The target is a bacterial ribosome-associated protein: MSEAEERPNEGETIQLDKFLKLADLAESGGAAKHLVRSGAIRVNGEVETRRGRKLKHGDVVNVNGEDFVIETTPDTGEADEEAPES

The starting nanobody, numbered sequentially along its chain, is: QVQLQESGGGLVQAGGSLRLSCAASGRTSSLKTYGWFRQAPGKEREFVTAIVRRSGYANYADSVKGRFTISRDNAKNTAYLQMNSLKPEDTAVYYCAGGDRGLGTTPERYDYWGQGTQVTVSS

The two are predicted to dock like this:
Amino acid sequence: MSEAEERPNEGETIQLDKFLKLADLAESGGAAKHLVRSGAIRVNGEVETRRGRKLKHGDVVNVNGEDFVIETTPDTGEADEEAPES
Amino acid sequence: QVQLQESGGGLVQAGGSLRLSCAASGRTSSLKTYGWFRQAPGKEREFVTAIVRRSGYANYADSVKGRFTISRDNAKNTAYLQMNSLKPEDTAVYYCAGGDRGLGTTPERYDYWGQGTQVTVSS
């Protein structure tokens, strides 16, 4: 794959379990899966038990009573995170 | 023990911009999240935005979405809040918060707090 596929912002959706890990609301994939399957998560007001549920920009995920509006524009800051402090 | 220090507040006219900084020091290895909260006179402290240090994932209150941007520089242990298109109702003391837990939208989710910086938006 020498053409290094252009990486469009395919993160326009994010899987529910990945969101939970990115938000540090779950420590691992297993923990995220358990949390979703327990019924503690709502998406747009409805209980969601599928950990692979695809979330779109603007979806509202409720985790234990807290609402989070999903942002699919990736800005992890990882590329600059290694810069040493001056 | 983590210490947080805000800077960048001030007086600005409506439609203007300000950039707040929050420098973290001390035992920051357990710090997972930076948050920004604000409190106007006579009102409860309100969630504005938060960012996860490791991933850069951020969440915003509806009232600031599209106008405010949170970011962080992990090498400097610093979070930033870029505030654009400011309105008089954004007038408040802005508090930086830090937490050893994942993303949260309530003050109880945060363990460390700065002293606050005043932002005043005149019409």

All structures and binding outcomes here are computed, and none has been measured.

The first variant is S55H/A58K/T105W. In CDR2, S55 hydrogen-bonds to the backbone of target L22 and A58 grazes target E71; in CDR3, T105 bonds to target E66 and rests against target F68. Modeling suggests that the binder loses much of its affinity. No reliable arrangement emerges, perhaps because the larger side chains crowd the interface.

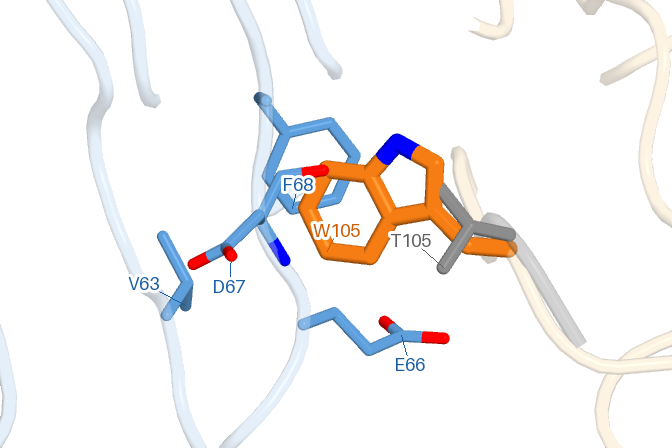
T105W is overlaid on the starting pose, with the old side chain gray, the new one orange, and target E66, D67 and F68 blue. In every panel, a dashed line is a polar contact in that particular model; only those that persist from model to model count as bonds in the text.

N59I/L103I/G104S edits CDR2's N59, bonded to the backbone of target V69, and two CDR3 residues: L103, against target A23 and F68, and G104, skimming target E66 and F68. With these edits in place, predicted binding is stronger, and the variant becomes the baseline. I59 meets target F68, I103 keeps leucine's contacts, and S104 hydrogen-bonds to target E66. These additions may outweigh the salt bridge from binder R109 to E66, lost as the pose shifts.

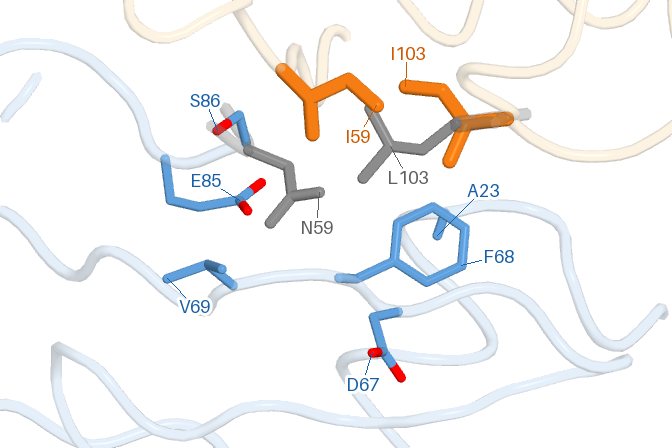
L103I and N59I appear with target A23, F68 and V69.

In R54Q/Y57E/G102Y, CDR2 gives up R54, salt-bridged to target D24, and Y57, which covers target F19, L22 and A23. CDR3 gives up G102, whose backbone bonds to that of target D24. Once these edits are introduced, the nanobody becomes a far weaker binder in the model. Its placement is uncertain; removing a charge pair and putting carboxylate on a nonpolar patch could both hurt.

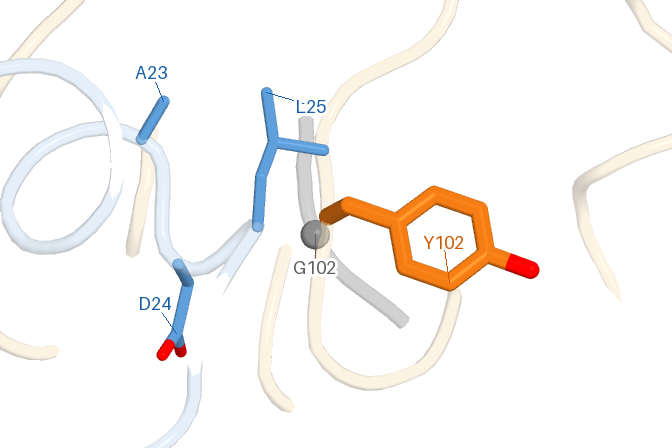
G102Y is overlaid on the baseline pose beside target A23, D24 and L25.

V52T/Y57F/I59N alters CDR2, where V52 touches target A23 and D24, Y57 covers the nonpolar patch, and I59 meets target F68. This variant should bind far less tightly than the baseline. No dependable pose results, possibly because two hydrophobic contacts turn polar.

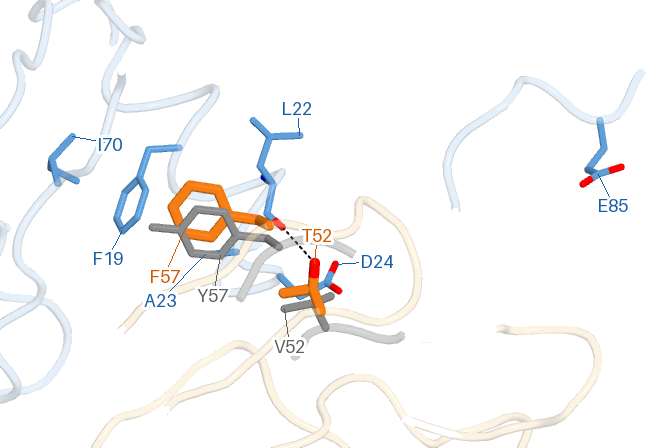
Y57F and V52T appear with target F19, L22, A23 and D24.

R54Y/Y57F/S104N replaces the arginine paired with target D24, the tyrosine on target F19 and the serine bonded to target E66. Modeling suggests a large loss of affinity. The complex is unresolved, though the missing salt bridge is a plausible contributor.

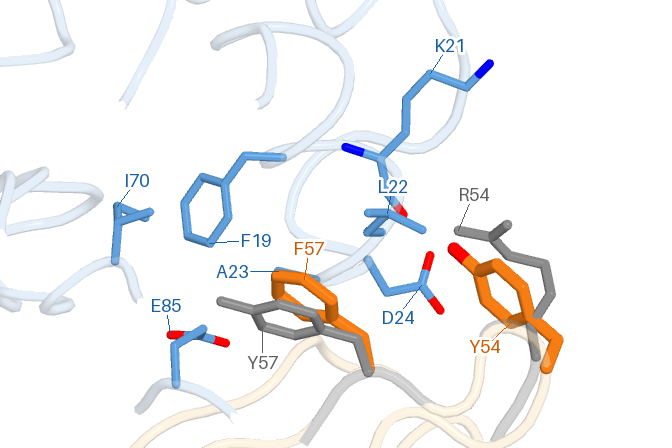
Y57F and R54Y are overlaid on the baseline pose near target F19, K21, L22 and D24.

V52A/R54H changes two CDR2 residues that both contact target D24. With the pair in place, predicted binding is weaker than for the baseline. The pose shifts, A52 hardly reaches the target, and H54 touches target L22 and hydrogen-bonds to D24. That bond probably cannot repay the lost charge pairing and valine packing.

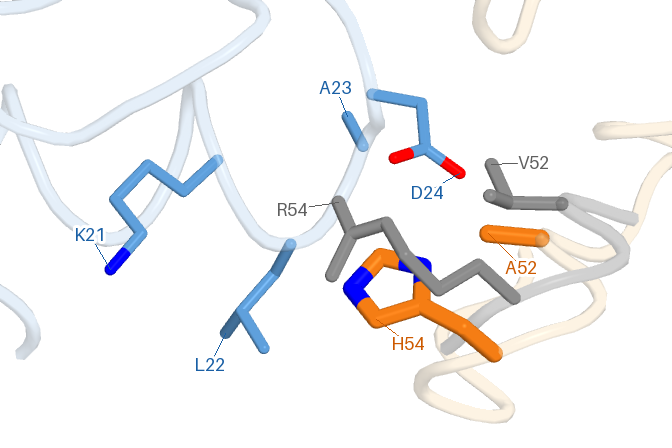
R54H and V52A appear with target K21, L22, A23 and D24.

Y57H/A58N/S104D involves Y57 on the nonpolar patch, A58 without a steady partner, and S104 at target E66. Once it is introduced, the nanobody is expected to become a much weaker binder. The model cannot place it securely; repulsion between D104 and target E66 may contribute.

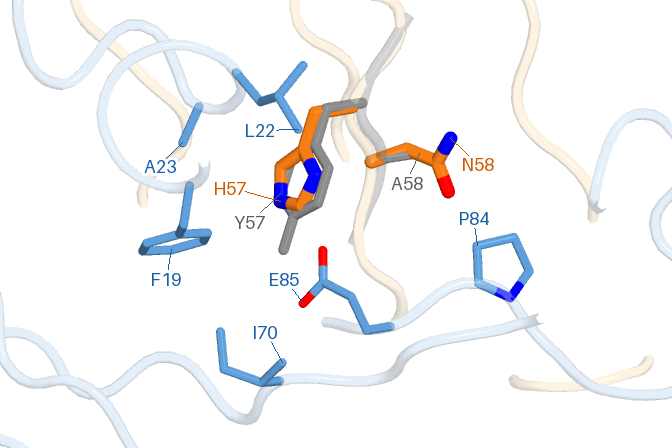
Y57H and A58N are overlaid on the baseline pose near target F19, L22 and A23.

G102T/I103V/R109K edits CDR3 residues that bond to the target backbone at D24, A23 and N64, respectively. The variant should bind much less tightly than the baseline. Its geometry is uncertain, but threonine may disfavor a backbone shape that glycine allows.

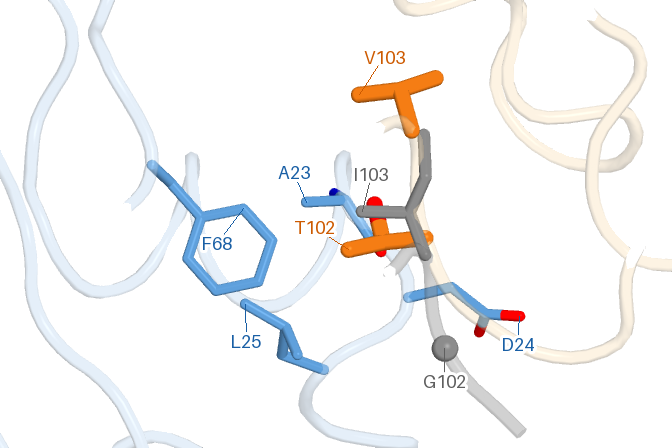
G102T and I103V appear with target A23, D24, L25 and F68.

K32N/S104Y/R109Q changes CDR1's K32, which lies against target D24, along with the residues bonded to target E66 and N64. Modeling suggests that affinity falls sharply. No trustworthy pose is found, and tyrosine may be too bulky for serine's place.

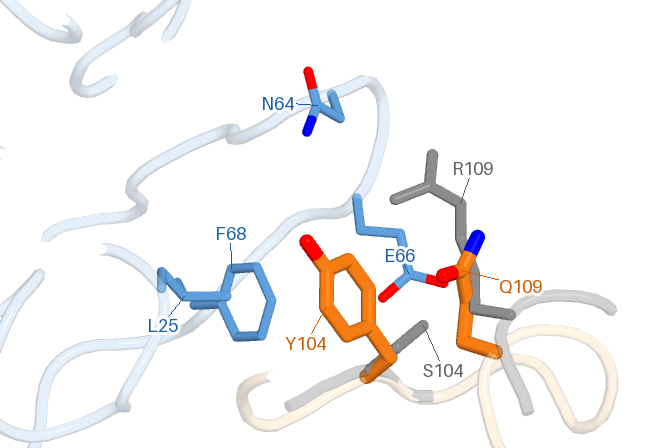
S104Y and R109Q appear with target N64, E66 and F68.

K32H/I59N/I103S replaces the lysine beside target D24 and both isoleucines touching target F68. With these edits in place, computed binding is far weaker than for the baseline. The binder finds no clear seat, plausibly for lack of hydrophobic cover over F68.

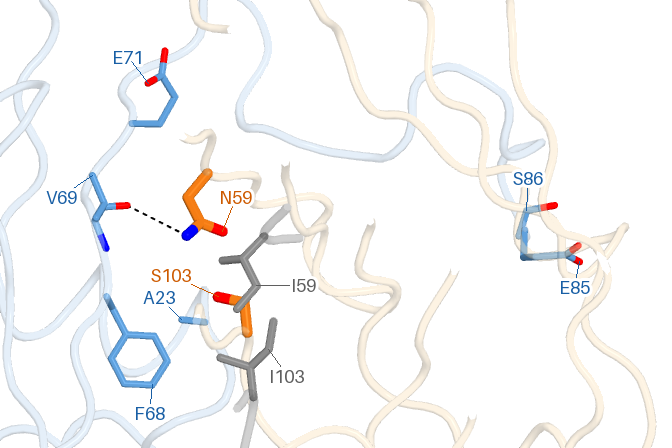
I103S and I59N appear with target A23, F68 and V69.

Y57R/I59T/T106E alters Y57 on the nonpolar patch, I59 on target F68, and CDR3's T106, which only brushes target E66. Once these edits are made, the nanobody becomes a far weaker binder by prediction. Contacts cannot be assigned, but arginine and threonine probably suit the hydrophobic surfaces poorly.

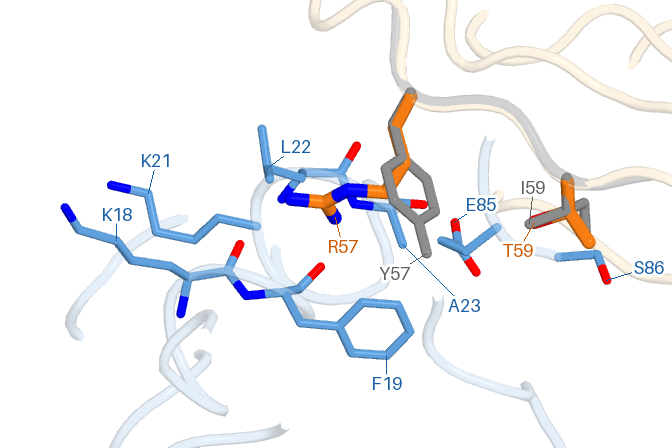
Y57R and I59T are overlaid on the baseline pose near target F19, L22 and A23.

T105H/T106R edits adjacent CDR3 threonines, the first hydrogen-bonded to target E66 and the second just grazing it. This variant should bind more tightly, and it becomes the baseline. In a shifted pose, H105 keeps the bonds and lies against target E66 and F68, while R106 touches E66 and bonds to the backbone of target G65. The broader contact may explain the gain, though neither edit is tested alone.

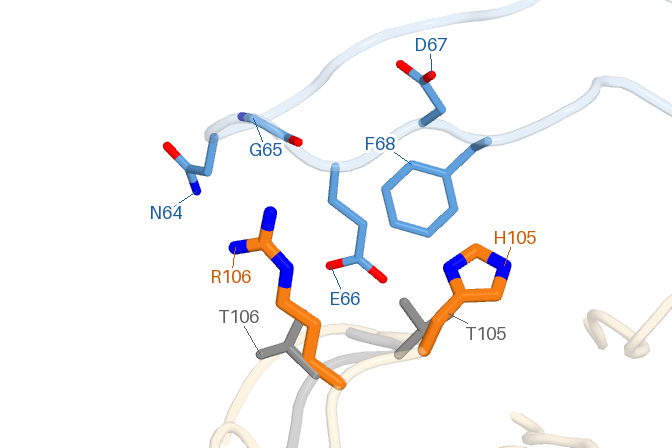
T105H and T106R appear with target G65, E66 and F68.

R54Q/G102N changes two partners of target D24, one held by a salt bridge and one through the backbone. Modeling suggests that the binder loses a great deal of affinity. No convincing complex forms, consistent with a need for arginine's charge, glycine's flexibility, or both.

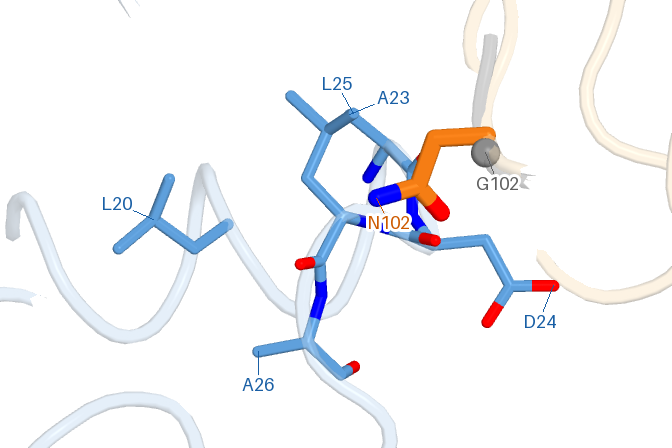
G102N is overlaid on the baseline pose beside target A23, D24 and L25.

S55R/I59L/S104N replaces residues contacting target L22, F68 and E66, respectively. With it in place, predicted binding is much weaker than for the baseline. The pose is undetermined; the serine sites may have little room for longer side chains.

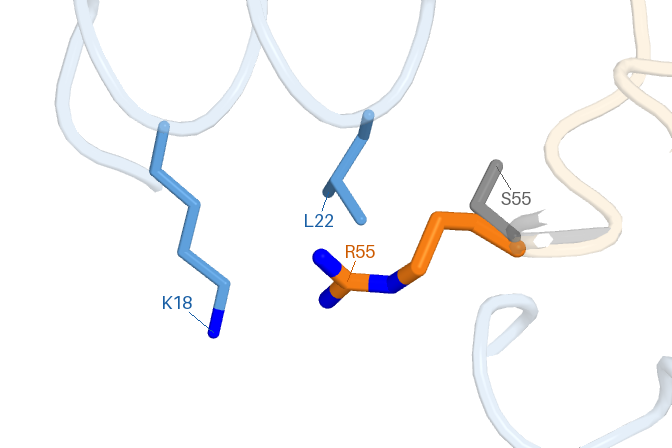
S55R is overlaid on the baseline pose beside target K18 and L22.

G99S/I103L/R106T lies within CDR3: G99 has no steady target contact, I103 touches target A23 and F68, and R106 touches target G65 and E66. Once these edits are introduced, the nanobody becomes a tighter binder in the model, and all are carried forward. L103 keeps isoleucine's contacts, T106 hydrogen-bonds to target E66, and H105 gains a bond to the backbone of target D67 as the pose adjusts. A better-seated loop may be responsible, but contacts reveal no role for S99.

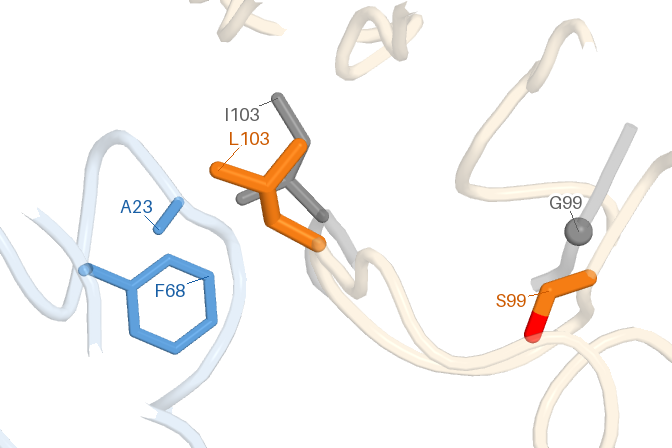
I103L and G99S appear with target A23 and F68.

K32Y/S55K/L103W changes K32, now salt-bridged to target E27, S55 at target L22, and L103 against target A23 and F68. The variant should bind far less tightly than the baseline. It cannot be positioned reliably, perhaps because of crowding and the lost charge pair.

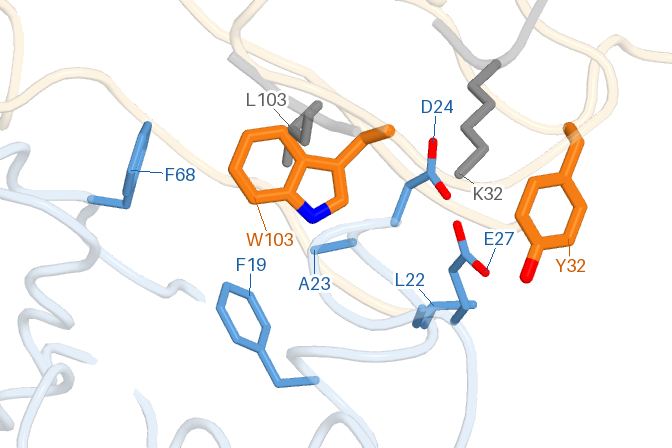
L103W and K32Y appear with target A23, D24, E27 and F68.

K32R/S104G/H105T edits the lysine at target D24 and E27, the serine at target E66, and the histidine spanning target E66 to F68. Modeling suggests a steep drop in affinity. R32 keeps the salt bridge and T105 still bonds to target E66, but G104 and binder T106 make no bonds to it, and the bond to target D67 disappears. This thinner network is a likely cause.

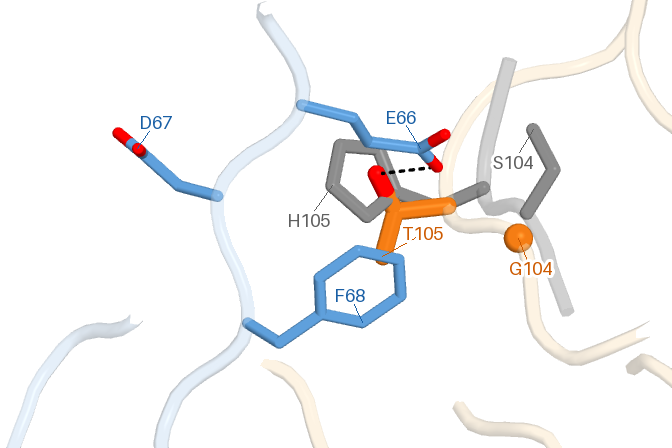
H105T and S104G appear with target E66, D67 and F68.

Y57M/S104R/H105Y replaces the tyrosine on target F19 and L22, together with the same serine and histidine. With these edits in place, modeled binding is far weaker than for the baseline. M57 still covers the patch, R104 forms a salt bridge with target E66, and Y105 touches target F68. However, the pose moves, I59 leaves target F68, and binder D62 approaches the like-charged target E71, which may outweigh the new pairing.

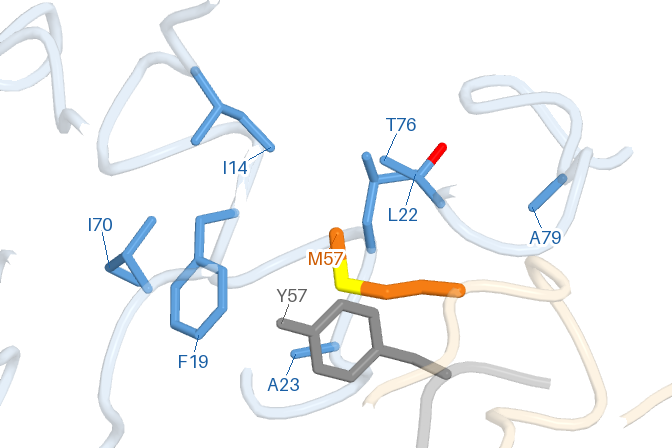
Y57M appears with target F19, L22 and A23.

I59N/D100T/H105T changes I59 and H105, both on target F68, and CDR3's D100, which has no steady partner on the target. Once it is introduced, the nanobody is predicted to become a much weaker binder. N59 bonds to the backbone of target V69, T100 stays unengaged, T105 scarcely reaches the target, and binder K32 loses its contacts. Reduced packing around F68 may loosen the whole interface.

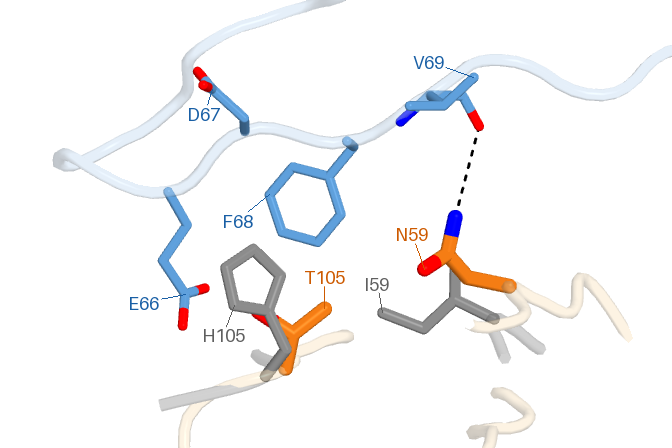
H105T and I59N appear with target E66, D67, F68 and V69.

The best design overall is the baseline reached with G99S/I103L/R106T. It differs from the start by N59I/G99S/G104S/T105H and is predicted to bind far better, with moderate confidence in its modeled interface. Its sequence is: QVQLQESGGGLVQAGGSLRLSCAASGRTSSLKTYGWFRQAPGKEREFVTAIVRRSGYAIYADSVKGRFTISRDNAKNTAYLQMNSLKPEDTAVYYCAGSDRGLSHTPERYDYWGQGTQVTVSS

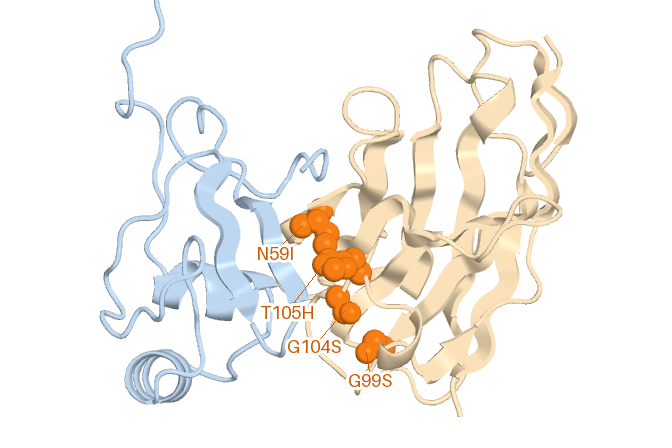
The final complex shows the target in pale blue and the binder in pale orange, with side chains that differ from the start as orange spheres.

The predictions favor hydrophobic packing flanked by polar anchors. On the binder, Y57 covers target F19 and L22, V52 meets target A23, and I59 and leucine or isoleucine at 103 lie against target F68. Positive R54, K32 and framework K65 pair with target D24, E27 and E71, respectively. A small S55 bonds to the backbone of target L22, while S104, H105 and T106 hydrogen-bond along the target strand at E66 and D67. Flexible glycine appears to suit binder position 102.

The predictions disfavor bulk at binder positions 55, 102 and 104, loss of the charge at 54, replacement of Y57, and polar or oversized residues at 103. Extra polarity at 59 also accompanies losses, and a new salt bridge need not compensate for disturbed packing. Because every variant combines edits, these preferences for individual positions remain inferences.